Student: The target is a GAF domain-containing protein: MTPFETCLAALRQPGPPQALFEVVDRALAETVGHKLFTLLYVAPSGKRVKRIYTNMPKEYPVGGYKEITDSPWHQRVIQGRQAWVGHDAKDIAWAFFDHELIVSLGCESAVNVPVIYAGRVLGTLNLLDAAGHYRDSDVTEIEPFAALLIGPFLDAIAADPGHGA

The starting nanobody is: QVQLQESGGGLVQPGGSLRLSCAASGFTFDDDMMSWVRQAPGEGREWVSSIMADSDKTWYADSVKGRFTIARDNVKNTLYLLMDSLKSDDTAVYYCAKGDLGEPGAGPEYWGQGTQVTVSS

Predicted starting complex, target first:
């Protein structure tokens, strides 16, 4: 089975979405590679994001909200519905507030792919690795995996305490 | 309800020292990474330093490395920033922040009220 086919099989299994996230994590590690992998959804207010998966839970635990800032990154990825590729540590510093911590983990390039349904950005799928690891063409490889996350992201948003407020 | 209360700011001459404190409540302090962030007048926020929940690792912005020391006391639920060799460029409001900061286009949800540090000759 291809890494994507393995994710399709996992999608059909009963249980919490954590199992699917772990399979997607491994599949993307095999397909494009990453040191840090996270999934975040955009809370119903549109003003906060919440991490629901991480492969580095000590440094970047799940839970808690982060406040969205009006930044060029947010304008491109969330408002503009476009993936972003950072190629080196300078790009990481442009996008990430704590870029020196990220660089200390060996992460000097990144791909942020929006999870999109019906024109709405539900959240992001985020991969980070060494400098020069990611190219713009990697977005095409990653986007099918982001589509698998639409269901779990819709469920997380619906379960968010701010839903329907 | 998460509460963060900074103290210890003040006026100091260049080359001087200060110790900032942040009293934390409303969450399990020893489960969270903690950070110091500063904002100079008319400028954006600048990350200063972070410390892991167990103090295993600390990180510093290049602008403060070697001069500032972050520390925490998980018994007293208090975060510290020890600032030495202060420069005029360190003049800012210093904020204590709960949690990691590793999201592009986003910042911490919980901040203290801030404490003013002024370095002037």

Tutor: All structures and binding outcomes here are computed predictions, not measurements.

Student: What does p.Asp54Tyr/p.Gly105Asp/p.Pro108Glu do? Binder Asp54, in CDR2, forms a salt bridge with target Lys58. In CDR3, Gly105 hydrogen-bonds through its backbone to target Thr69, and Pro108 grazes target Glu67.

Tutor: The calculation strongly disfavors it, so the starting design remains the parent sequence. No reliable binding arrangement emerges. Losing a salt bridge and adding acids near target Glu67 may both hurt.

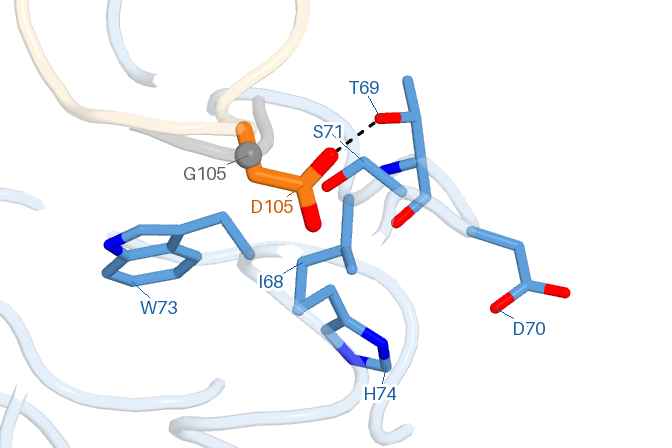
The p.Gly105Asp swap, old side chain gray and new orange, with target residues including Thr69, Ser71 and Trp73 in blue. Each close-up shows one of several predicted models, with close polar atoms joined by dashes; the text counts only contacts that most of the models share.

Student: And p.Gly102Arg/p.Pro104Leu/p.Gly107Lys, in CDR3? The glycine backbones bond to target Asp98 and Glu67 respectively, while the proline rests against target Trp73, Ala95 and Phe96.

Tutor: This variant is much less likely to bind, by the model, and its placement is uncertain. The loop's shape may depend on proline's rigid ring.

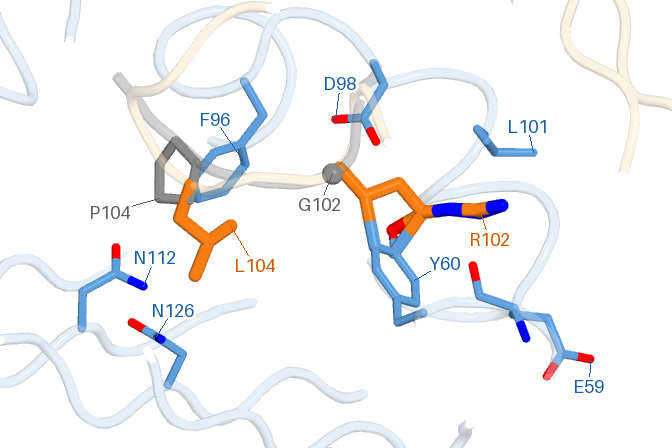
The p.Gly102Arg/p.Pro104Leu swaps, with target Tyr60, Phe96 and Asp98.

Student: What about p.Trp59Val/p.Leu101Asn/p.Gly105Asn? CDR2's Trp59 meets target Leu101 and Ser104, the binder's own Leu101 meets target Phe97 and Asp98, and Gly105 holds target Thr69.

Tutor: It is heavily disfavored by the calculation, with no convincing complex. Smaller or more polar side chains at binder positions 59 and 101 probably cover hydrophobic target surface less well.

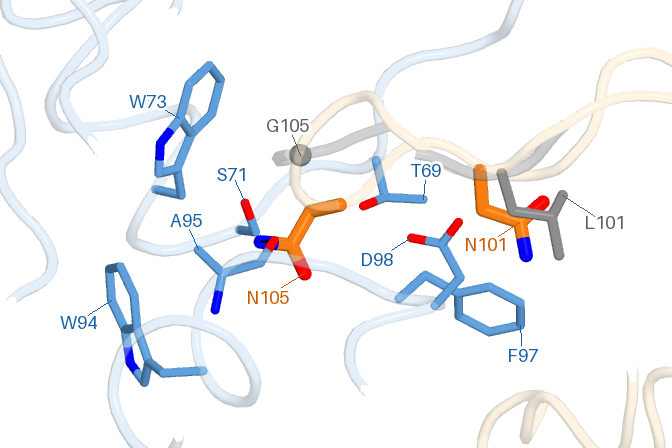
The p.Leu101Asn/p.Gly105Asn swaps, with target Thr69, Phe97 and Asp98.

Student: How does p.Pro104Met/p.Ala106Thr/p.Pro108Lys fare? Binder Pro104 lies against target Trp73 and Phe96, Ala106 touches target Lys66, and Pro108 skims target Glu67.

Tutor: Binding is far less likely, by the model, which cannot place it confidently. Removing both prolines may loosen CDR3.

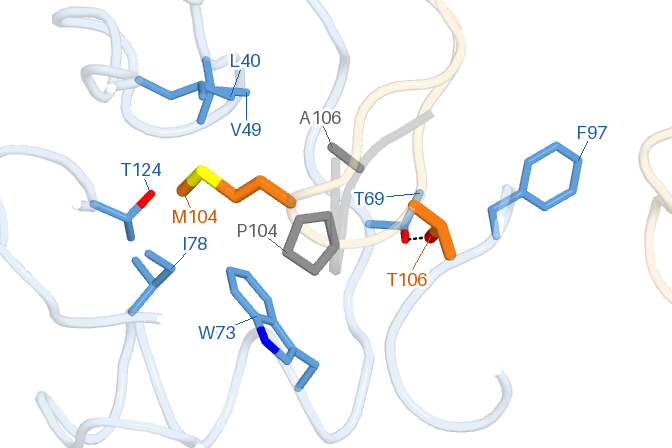
The p.Pro104Met/p.Ala106Thr swaps, with target Leu40, Trp73 and Phe97.

Student: And p.Met52Glu/p.Gly107Leu/p.Glu109Met? CDR2's Met52 touches target Lys58 and Glu59. Binder Gly107 bonds to target Glu67's backbone, while Glu109 pairs with target Arg48, beside target Tyr65 and Glu67.

Tutor: The calculation favors it, and it becomes the parent sequence. Binder Leu107 keeps the backbone bond and reaches target Thr69 and Phe97. Met109 lies along target Arg48, Tyr65 and Glu67, and Glu52 touches target Lys58. Added nonpolar contact and less repulsion from target Glu67 plausibly outweigh the lost salt bridge, though no swap is isolated.

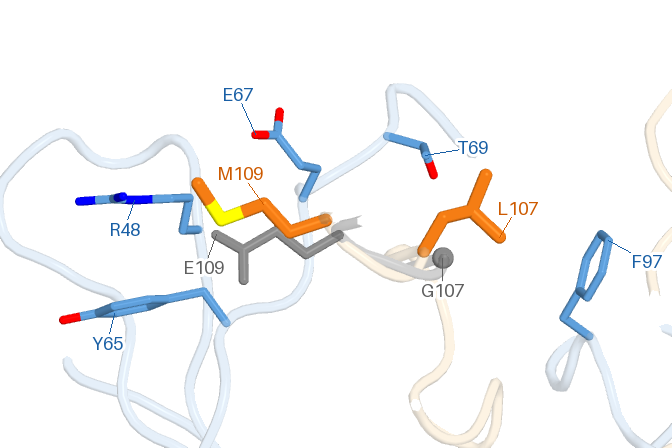
The p.Gly107Leu/p.Glu109Met swaps, with target Arg48, Tyr65, Glu67, Thr69 and Phe97.

Student: What of p.Trp59Tyr/p.Glu103Ile/p.Pro108Glu? Binder Trp59 now touches target Glu59 and Leu101, CDR3's Glu103 meets target Leu40, and Pro108 brushes target Lys66.

Tutor: The variant is strongly disfavored by the calculation and finds no dependable fit. Isoleucine may suit position 103 poorly because the target's charged Arg51 and Lys66 lie nearby.

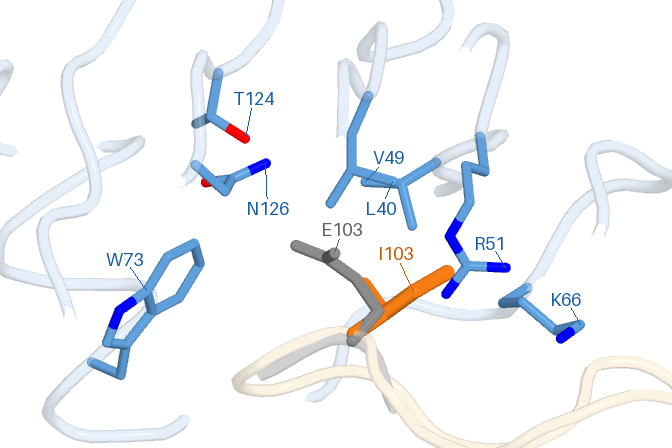
The p.Glu103Ile swap, with target Leu40, Arg51 and Lys66.

Student: And p.Glu103Met/p.Pro104Leu/p.Gly105Val? These CDR3 neighbors contact target Leu40, the Trp73 patch and Thr69, respectively.

Tutor: By the model, it is much less likely to bind, and no clear arrangement appears. Replacing a proline-glycine pair may distort the turn.

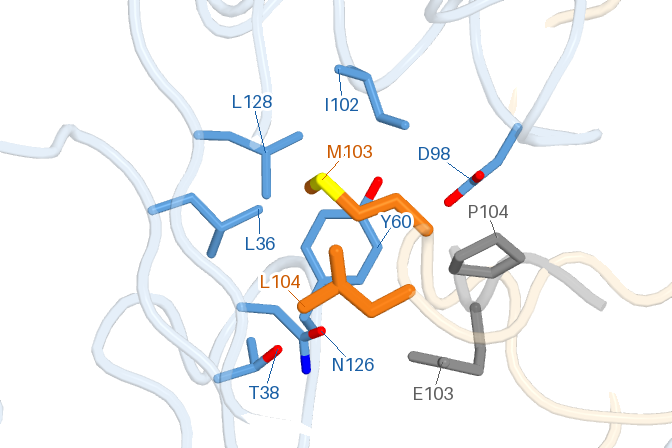
The p.Glu103Met/p.Pro104Leu swaps, with target Thr38, Tyr60 and Asp98.

Student: What happens with p.Asp30Ser/p.Lys57Arg/p.Leu107Gly? CDR1's Asp30 has no lasting contact, CDR2's Lys57 pairs with target Glu59, and Leu107 covers target Thr69 and Phe97.

Tutor: The calculation disfavors it sharply. Binder Ser30 stays unengaged and Arg57 keeps the salt bridge, but Gly107 retains only the backbone bond. Losing leucine's packing is the likeliest cause.

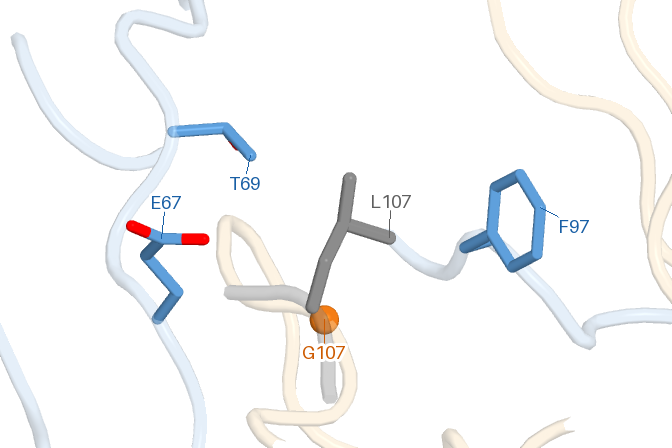
The p.Leu107Gly swap, with target Glu67, Thr69 and Phe97.

Student: And p.Glu52Tyr/p.Glu103Tyr/p.Gly105Asn? The old residues contact target Lys58, Leu40 and Thr69, in that order.

Tutor: It is far less likely to bind, by the model. The new side chains hydrogen-bond to target Glu59, Thr124 and Ser71, respectively. However, binder framework residues Val37 and Arg45 leave target Phe97, and binder Lys57 loses its salt bridge. Those losses may outweigh the polar gains.

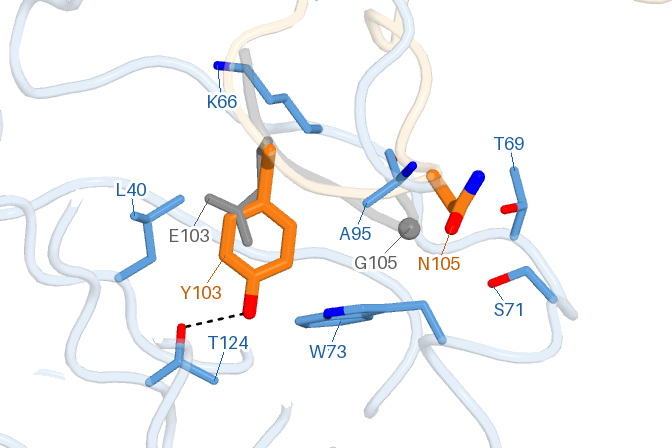
The p.Glu103Tyr/p.Gly105Asn swaps, with target Leu40, Ser71, Trp73 and Thr124.

Student: How about p.Asp100Val/p.Glu103Gln/p.Leu107Arg? CDR3's Asp100 forms salt bridges with target Arg51 and Lys66, Glu103 touches target Leu40, and Leu107 covers target Thr69 and Phe97.

Tutor: The calculation strongly disfavors it and gives no trustworthy complex. Removing acids and adding arginine probably clashes with the target's positive patch.

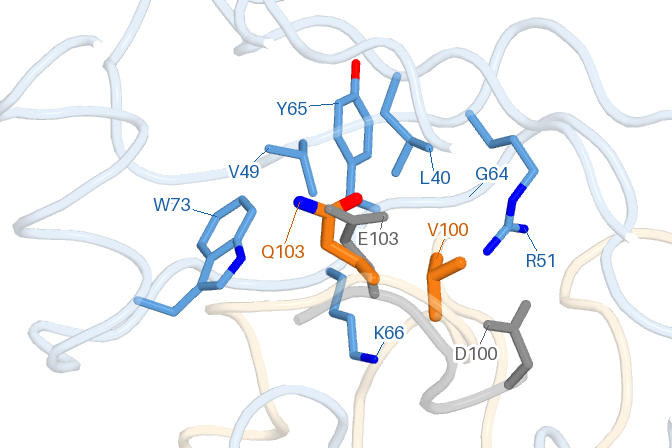
The p.Asp100Val/p.Glu103Gln swaps, with target Leu40, Arg51 and Lys66.

Student: And p.Leu101Phe/p.Pro104Ser/p.Gly105Thr? The leucine touches target Phe97, the proline the target's Trp73 patch, and the glycine target Thr69.

Tutor: Binding becomes much less likely, by the model. Binder Phe101 meets target Phe97 and Asp98, but Ser104 makes only glancing contacts. Thr105 gains target Ser71 while losing the backbone-to-backbone bond with target Thr69. Polar serine seems a poor substitute for proline against aromatic rings.

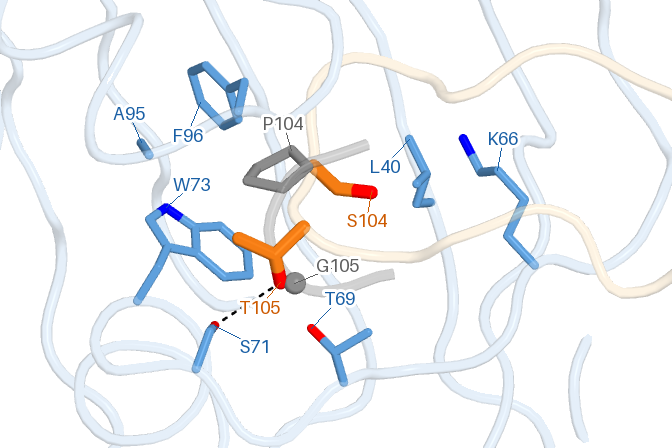
The p.Pro104Ser/p.Gly105Thr swaps, with target Thr69, Ser71, Trp73 and Phe96.

Student: What does p.Met33Arg/p.Leu101Arg/p.Met109Asn do? CDR1's Met33 touches target Glu59, binder Leu101 meets target Phe97, and Met109 spans target Arg48, Tyr65 and Glu67.

Tutor: It is heavily disfavored by the calculation, without a reliable placement. Burying charged or polar groups where nonpolar ones sit is probably costly.

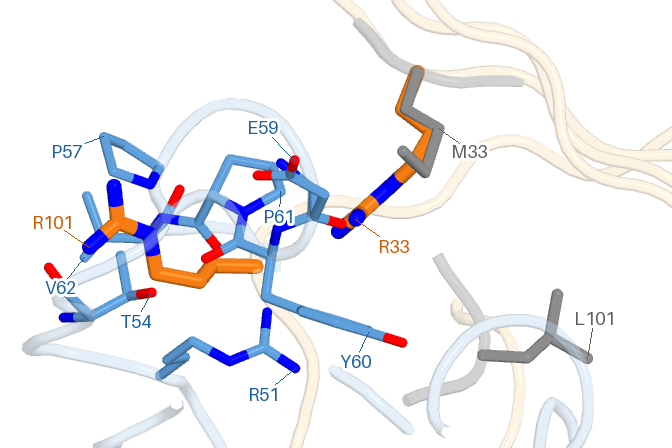
The p.Met33Arg/p.Leu101Arg swaps overlaid on the parent's pose, with target Arg51, Glu59 and Tyr60.

Student: And p.Phe29Ile/p.Ser50Asp/p.Lys57Arg? CDR1's Phe29 has no consistent partner, CDR2's Ser50 grazes target Leu101, and Lys57 pairs with target Glu59.

Tutor: This variant is more likely to bind, by the model, and becomes the parent sequence. Binder Arg57 keeps the salt bridge, Ile29 stays unengaged, and Asp50 sits near the like-charged target Asp98. Binder Asp100 gains a backbone bond to target Lys66 and Glu103 reaches target Arg51, yet some framework contact with target Phe97 disappears. These mixed changes do not explain the gain.

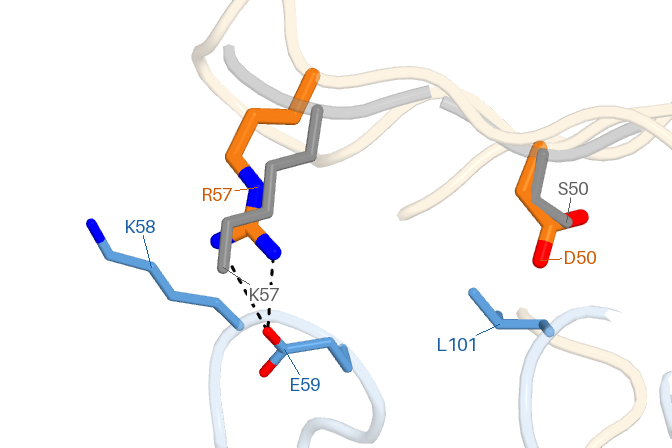
The p.Ser50Asp/p.Lys57Arg swaps, with target Lys58, Glu59 and Leu101.

Student: What about p.Asp100Tyr/p.Leu107Trp? The aspartate pairs with target Arg51 and Lys66, and the leucine covers target Thr69 and Phe97.

Tutor: The calculation disfavors it by a wide margin, leaving its position unresolved. Tyrosine cannot replace the salt bridges, and tryptophan may be too bulky.

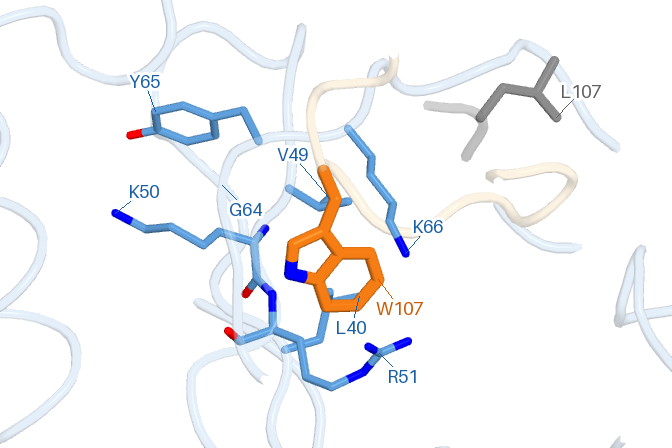
The p.Leu107Trp swap overlaid on the parent's pose, with target Leu40, Arg51 and Lys66.

Student: And p.Trp59Pro/p.Asp100Ala? The tryptophan leans on target Glu59 and Leu101, and the aspartate has those same salt bridges.

Tutor: By the model, binding is far less likely, with no credible complex. Lost charge pairing is again a suspect, and proline may disturb the CDR2 strand.

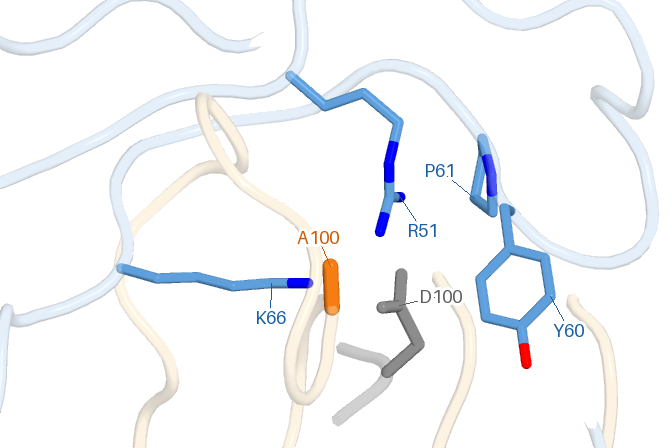
The p.Asp100Ala swap overlaid on the parent's pose, with target Arg51, Tyr60 and Lys66.

Student: How does p.Met33Val/p.Leu107Met fare? The methionine touches target Glu59, and the leucine target Thr69 and Phe97.

Tutor: It is strongly favored by the calculation and becomes the parent sequence. Binder Val33 meets target Pro61, Met107 keeps leucine's contacts, and framework Val37 and Trp47 regain target Phe97. A smaller residue at 33 and a flexible one at 107 may seat the binder better, but their contributions cannot be separated.

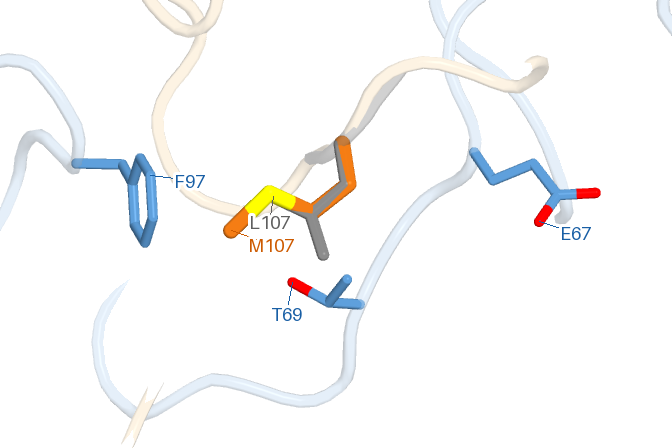
The p.Leu107Met swap, with target Glu67, Thr69 and Phe97.

Student: And p.Leu101Gln/p.Met107Gly? Both old residues touch target Phe97, and the methionine also meets target Thr69.

Tutor: It is much less likely to bind, by the model. The binder shifts, its Gln101 bonds to target Glu59's backbone, and its Gly107 keeps only the backbone bond. Both positions and the framework lose target Phe97, suggesting that this ring anchors the complex.

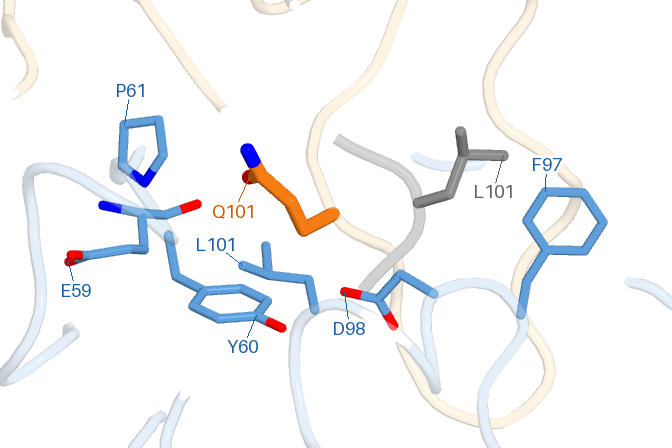
The p.Leu101Gln swap, with target Glu59, Tyr60, Phe97 and Asp98.

Student: What of p.Glu52Thr/p.Met109Arg? The glutamate touches target Lys58 and the like-charged Glu59, and the methionine spans target Arg48 and Tyr65 through Glu67.

Tutor: It is about as likely to bind, by the model, so the parent sequence stays. Binder Thr52 keeps target Lys58. Arg109 preserves the packing and pairs with target Glu67, but approaches target Arg48, so attraction and repulsion may cancel.

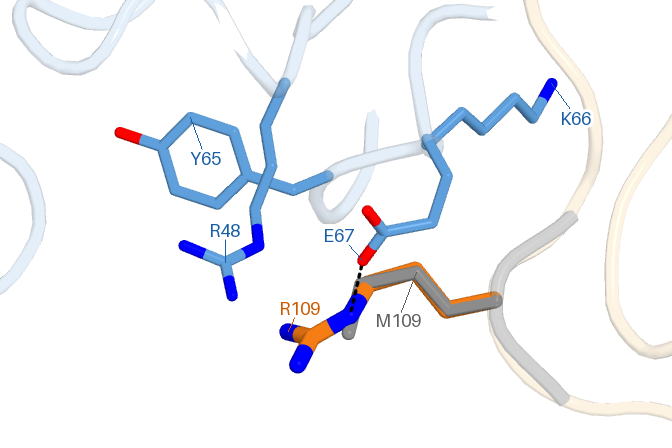
The p.Met109Arg swap, with target Arg48, Tyr65, Lys66 and Glu67.

Student: Which design is best overall?

Tutor: The one carrying p.Phe29Ile/p.Met33Val/p.Ser50Asp/p.Met52Glu/p.Lys57Arg/p.Gly107Met/p.Glu109Met. By the model, it is far more likely to bind than the start, and its interface is confidently predicted.

Its sequence is: QVQLQESGGGLVQPGGSLRLSCAASGFTIDDDVMSWVRQAPGEGREWVSDIEADSDRTWYADSVKGRFTIARDNVKNTLYLLMDSLKSDDTAVYYCAKGDLGEPGAMPMYWGQGTQVTVSS

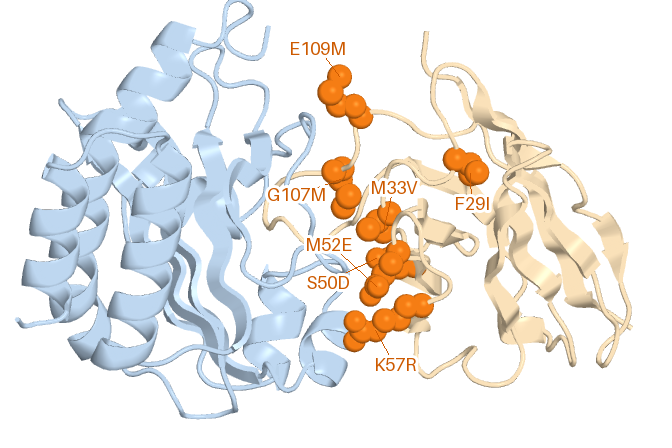
The final complex, target pale blue and binder pale orange, with side chains that differ from the start as orange spheres.

Student: What does this target want from a binder?

Tutor: The predictions favor surrounding target Phe97 with the binder's framework Val37, Arg45 and Trp47 and medium-sized nonpolar residues at CDR3 positions 101 and 107. They favor binder acids at 100 and 103 facing target Arg51 and Lys66, proline at 104 against target Trp73 and Phe96, and glycine at 105 bonded to target Thr69.

Around that core, the preferred binder puts Val33 on target Pro61, Arg57 opposite target Glu59, Trp59 on the target helix bearing Leu101, and neutral Met109 between the target's oppositely charged Arg48 and Glu67.

The predictions argue against removing the binder's Asp100, replacing its Pro104 or Gly105, or uncovering target Phe97, even for new hydrogen bonds. Because every variant combines swaps, each single-position preference remains an inference.